A lone lysine stood at the binding site of this ASCH domain-containing protein from Lactobacillaceae, amid many acidic side chains and a few aromatic ones.

The target sequence was: MNPAVYFEQAKQVLNLPADAKLTSAYKFGDQAEQTNQLGALVVAGTKTATASAADLYEADEPLPQVGEYDVVLDANDEPLCVTKTDSVTIKPFSEVDATHAYREGEGDRSLAYWRQVHQDFFEAEYQEMGRKFDLEQAPIVLEQFHVIYPVKSEVSDFSD

The starting binder, a nanobody, was: QVQLQESGGGLVQAGGSLRLSCAASGRTYSIYAMGWFRQAPGKEREFVAAIKLAYDYTKYVDSVKGRFTISRDNSKNTVYLEMNSLKPEDTAVYYCGAGTNKLLSSAVPSGYDYWGQGTQVTVSS

All structures and outcomes here were computed, so binding means predicted interface quality, untested by experiment. Numbering runs sequentially along each chain, without an antibody scheme.

That lysine, target Lys27, touched the binder's CDR1 and CDR3 loops, while CDR2 faced an acidic stretch around target Glu61. Each mutant was compared with the parent, the best design up to then.

Ser30Thr left the nanobody a weaker binder in the prediction. In CDR1, the serine had rested against target Lys27 and hydrogen-bonded to target Asp77 through both side chain and backbone. Threonine, despite keeping a hydroxyl, merely touched Asp77.

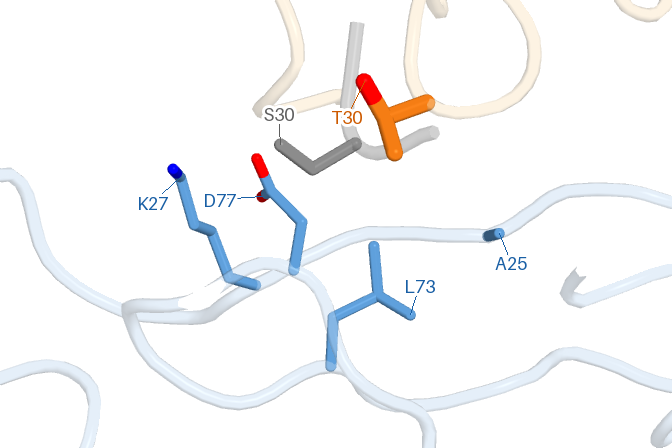
Ser30Thr is shown with the old side chain gray, the new one orange, and target Ala25, Lys27, Leu73 and Asp77 blue. The close-ups each come from a single predicted structure, whose polar contacts are dashed; the text counts only contacts that most of the models share.

What Tyr29His, Tyr57Lys and Val108Glu produced together was far weaker predicted binding. Binder Tyr29 had covered the target's N-terminus, Tyr57 its acidic loop, and Val108 its helical Glu128 and Met129. The mutant could not be placed reliably on the target, so its contacts offered no explanation.

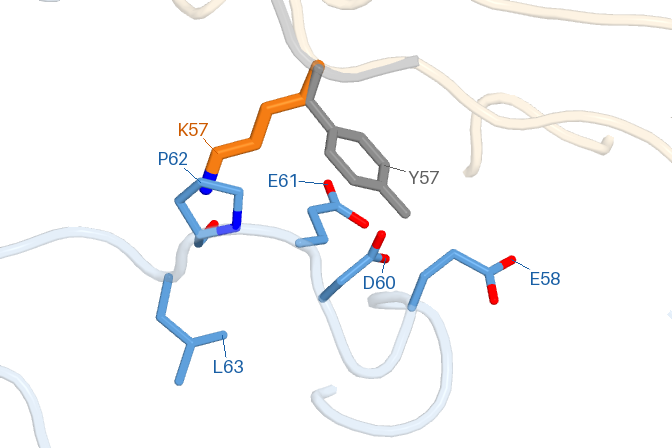
Tyr57Lys, overlaid on the parent's pose, is shown with target Glu58, Asp60, Glu61 and Pro62.

After Leu103Ile, the computed affinity was about the same. This CDR3 side chain stayed against target Thr50 and traded target Phe28 for Ser52. Moving a hydrophobic branch apparently mattered little, and the parent stayed.

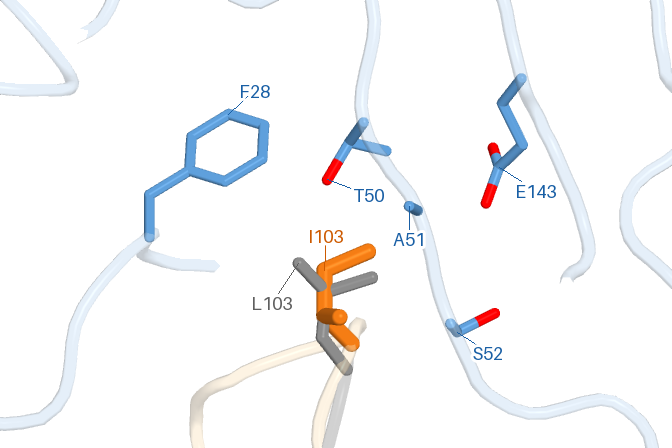
Leu103Ile is shown with target Phe28, Thr50 and Ser52.

Leu103Asp was worth a look, because it improved predicted binding. Aspartate gave up leucine's contact with target Phe28 but hydrogen-bonded to target Thr50. Satisfying that hydroxyl may have outweighed the like charge of target Glu143 nearby. This mutant became the parent.

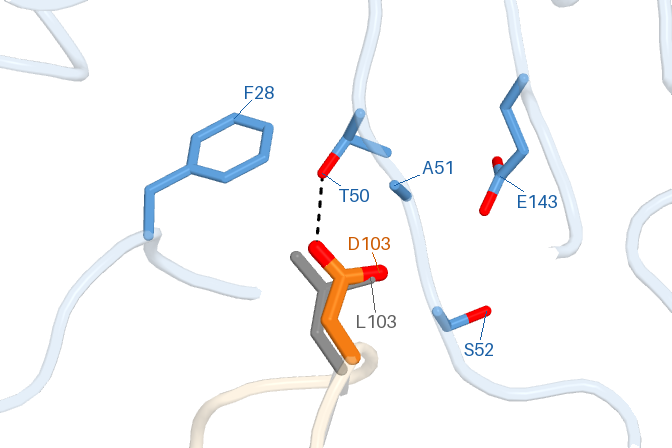
Leu103Asp is shown with target Phe28, Thr50 and Glu143.

Now, when it came to Leu104Phe, modelled binding got better. Leucine had touched target Phe121, and the ring kept that contact while reaching target Asp30. A broader aromatic face probably covered this patch more fully. Binder Asn101 also settled against target Phe28, and Phe104 joined Asp103 in the parent.

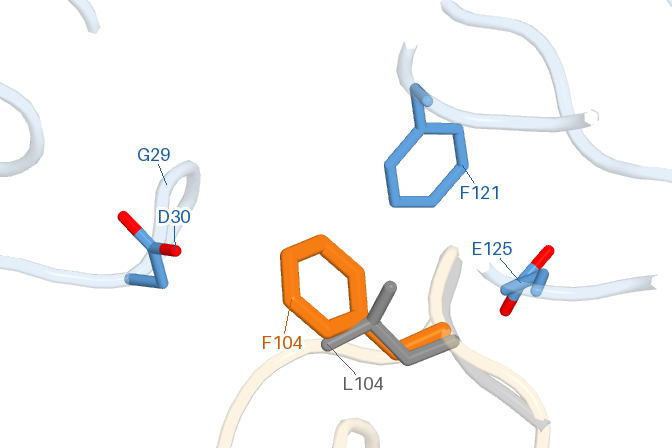
Leu104Phe is shown with target Asp30, Phe121 and Glu125.

Asn101Ser left the nanobody about as good a binder, by prediction, and was not kept. Serine preserved the hydrogen bond to the backbone of target Gly29 but no longer reached target Phe28. A new backbone bond between binder Lys102 and target Lys27 may have compensated.

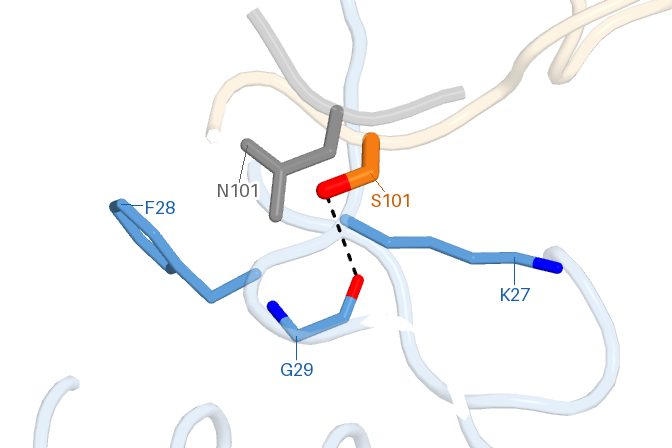
Asn101Ser is shown with target Lys27, Phe28 and Gly29.

What Asn101Gly, Asp103Leu and Phe104Pro produced was weaker computed binding. Glycine lost the bond to target Gly29, leucine found no lasting partner, and proline lay against target Leu56 instead of Asp30 and Phe121. Glycine and proline both alter backbone preferences, so CDR3 may have changed shape, though no single substitution could be blamed.

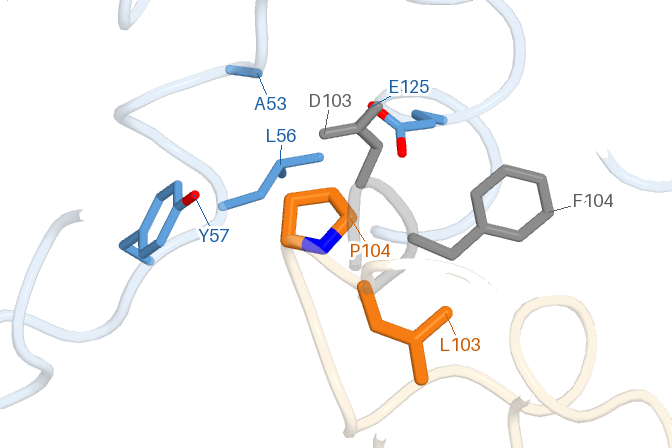
Phe104Pro and Asp103Leu, with the parent overlaid on the new pose, are shown near target Leu56, Tyr57 and Glu125.

After Ser30Glu, the expected affinity was roughly unchanged, and the parent stayed. Glutamate lost serine's hydrogen bonds to target Asp77 and set a like charge beside it, while binder Arg27 gained a possibly offsetting salt bridge to target Glu78. Since those hydrogen bonds were dispensable here, their loss alone did not explain the threonine result.

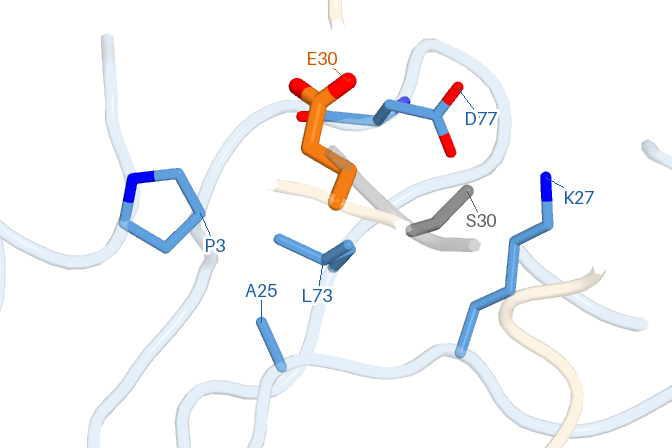
Ser30Glu is shown with target Pro3, Lys27 and Asp77.

Asp103Tyr deserved a look, because it impaired predicted binding. The ring spread over target Tyr26, Phe28, Thr50 and Glu143, hydrogen-bonding to Glu143 instead of Thr50. Meanwhile binder Lys102 exchanged its salt bridge to Glu143 for one to target Asp70. The bulky residue may have won its contacts at its neighbour's expense.

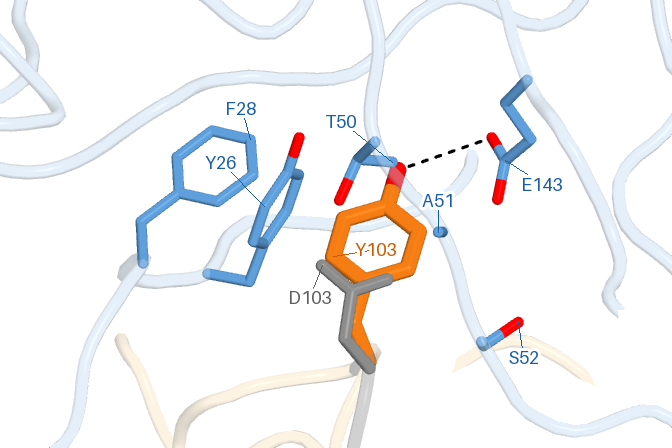
Asp103Tyr is shown with target Tyr26, Phe28, Thr50 and Glu143.

When it came to Asp103Leu, Phe104Val and Ser105Gly, modelled binding got much worse. Leucine left target Thr50 for Ser52, and valine only grazed target Phe121. Glycine lost serine's backbone bond to target Glu125 and most of its contact with target Leu56. Together they seemed to loosen CDR3's hold on the helical part of the site.

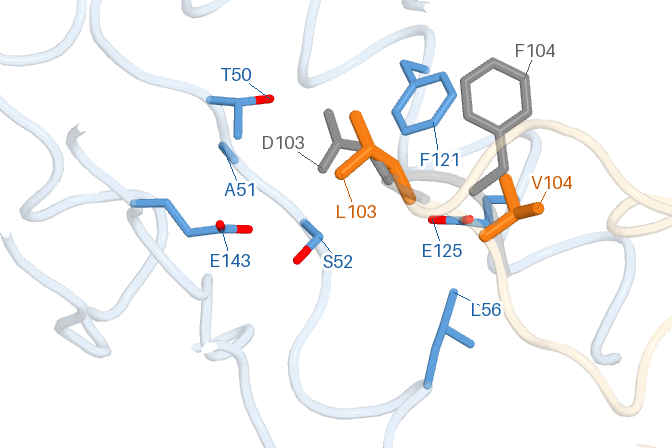
Asp103Leu and Phe104Val are shown with target Thr50, Ser52, Phe121 and Glu125.

Ser30Phe, Tyr57Phe and Ser110Thr left predicted binding about equal and were not carried forward. Binder Phe30 made no stable contact, Phe57 still lay along the acidic loop without tyrosine's bond to target Asp60, and Thr110 kept the side-chain bond to target Glu128 but not the backbone one. A new salt bridge from binder Asp113 to target Lys27 may have balanced the losses.

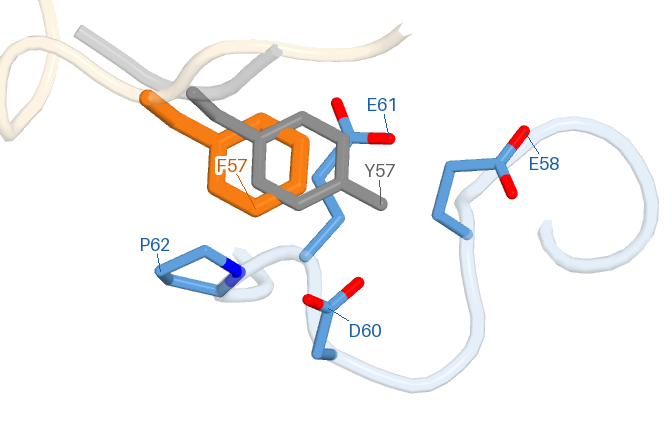
Tyr57Phe is shown with target Glu58, Asp60, Glu61 and Pro62.

What Thr58Pro, Thr100Asn and Asn101Ser produced was tighter predicted binding. In CDR3, Asn100 kept threonine's backbone bond to target Lys27, nestled against that residue, and added hydrogen bonds to it and to target Asp77. An amide both donates and accepts, which plausibly suited this oppositely charged pair. Ser101 lost the bond to target Gly29, and position 58 in CDR2 had no lasting contact before or after. Asn101Ser alone had been neutral, but the other two were never separated, so the credit belonged to the set. All three entered the parent.

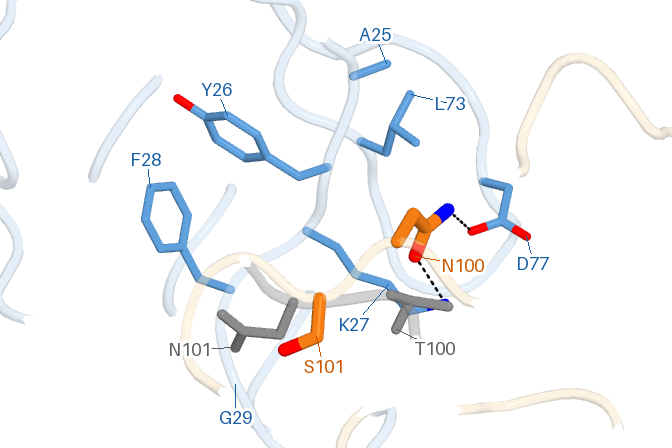
Thr100Asn and Asn101Ser are shown with target Tyr26, Lys27, Gly29 and Asp77.

After Ser30Glu, Phe104Gly and Pro109Thr, the computed affinity was far lower. Glutamate again sat near the like charge of target Asp77, and glycine gave up nearly all the ring's packing against target Asp30, Phe121 and Glu125. Binder Thr109 took over hydrogen bonding to target Glu128 from binder Ser110. Losing the ring was a plausible cause, but was not tested alone.

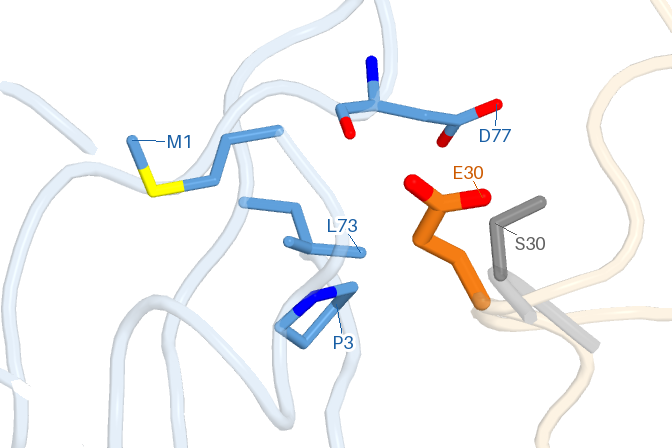
Ser30Glu is shown with target Met1, Pro3, Leu73 and Asp77.

Ala54Leu was worth examining, because it weakened modelled binding. In CDR2, alanine had fitted against target Thr23 and Ser24, whereas leucine touched target Leu22 and Ser24. Next door, binder Tyr55 lost its contact with target Pro62 and its hydrogen bond to target Glu68, suggesting that the added bulk displaced it.

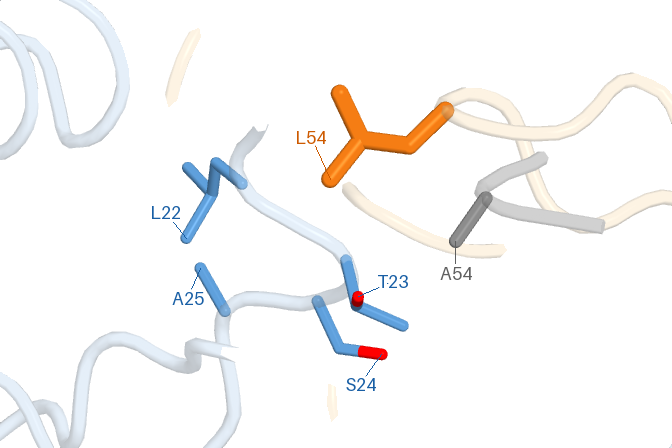
Ala54Leu is shown with target Leu22, Thr23 and Ser24.

When it came to Ala54Val, Tyr57Val and Lys102Arg, predicted binding got worse. Binder Val54 kept alanine's partners, and Arg102 kept lysine's, including the salt bridge to target Glu143. The shorter Val57 lost target Pro62 and the hydrogen bond to target Asp60, while binder Lys65 lost its salt bridge to target Glu58. This hinted at a poorer grip on the acidic loop, without isolating a cause.

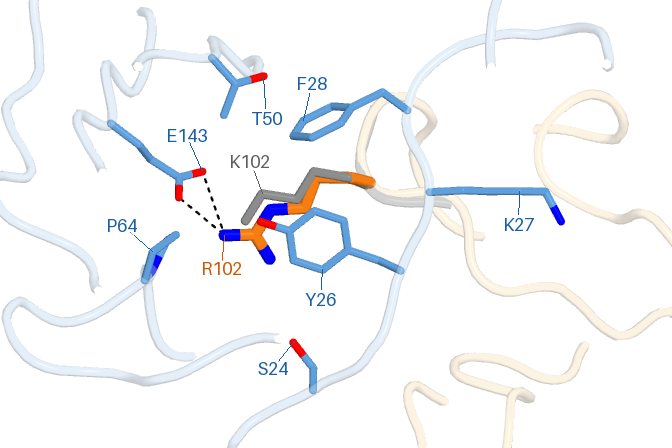
Lys102Arg is shown with target Tyr26, Lys27, Phe28 and Glu143.

Tyr55Val, Asn100Asp and Lys102Ala left the nanobody a far weaker binder in the prediction. Valine kept target Pro62 but lost Thr23 and the bond to Glu68. Aspartate formed a salt bridge with target Lys27 yet faced the like charge of target Asp77, and alanine could reach neither Phe28 nor Glu143 on the target. Any of these could have contributed.

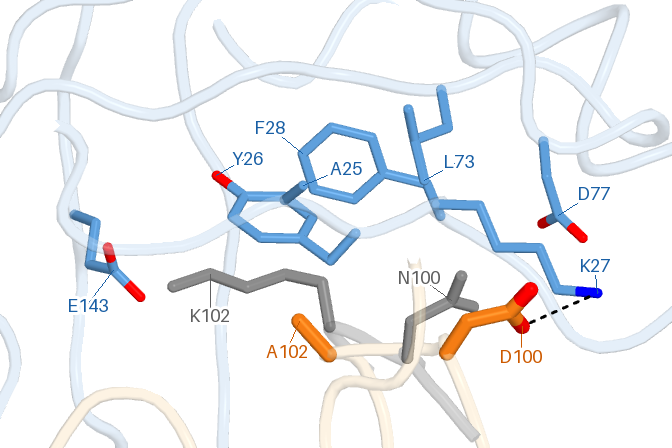
Asn100Asp and Lys102Ala are shown with target Lys27, Phe28, Asp77 and Glu143.

The best design overall carried Thr58Pro, Thr100Asn, Asn101Ser, Leu103Asp and Leu104Phe. It was predicted to bind far better than the starting nanobody, with a confidently modelled interface.

Its sequence was: QVQLQESGGGLVQAGGSLRLSCAASGRTYSIYAMGWFRQAPGKEREFVAAIKLAYDYPKYVDSVKGRFTISRDNSKNTVYLEMNSLKPEDTAVYYCGAGNSKDFSSAVPSGYDYWGQGTQVTVSS

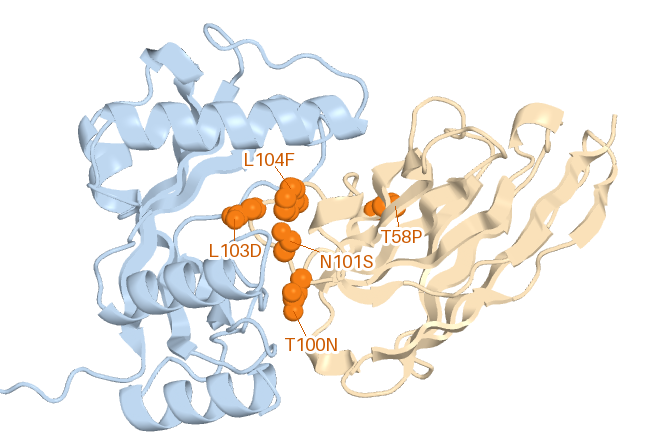
The final complex is shown with the target pale blue, the binder pale orange and the substituted side chains as orange spheres.

The predictions favored a binder whose CDR3 carried much of the interface. The best arrangement had an amide at 100 between target Lys27 and Asp77, a positive side chain at 102 paired with target Glu143, and an aromatic ring at 104 against target Phe121. Position 103 did best with the small, polar aspartate, although its hydrogen bond had moved from target Thr50 to the Gly29 backbone in the final model. Only the gains at 103 and 104 were established by single substitutions. Further along, binder Ser105, Val108 and Ser110 held the target helix bearing Glu125 and Glu128.

In CDR2, the models favored a small residue at 54, tyrosine at 55 reaching target Glu68, and an aromatic ring at 57 along the acidic loop, the latter two on the evidence of combined substitutions. Binder positions 30 and 101 were more forgiving, though threonine at 30 fared worse. The predictions argued against leucine's bulk at 54, tyrosine's at 103, and combinations that stripped the rings from 55, 57 or 104 or the charge from 102.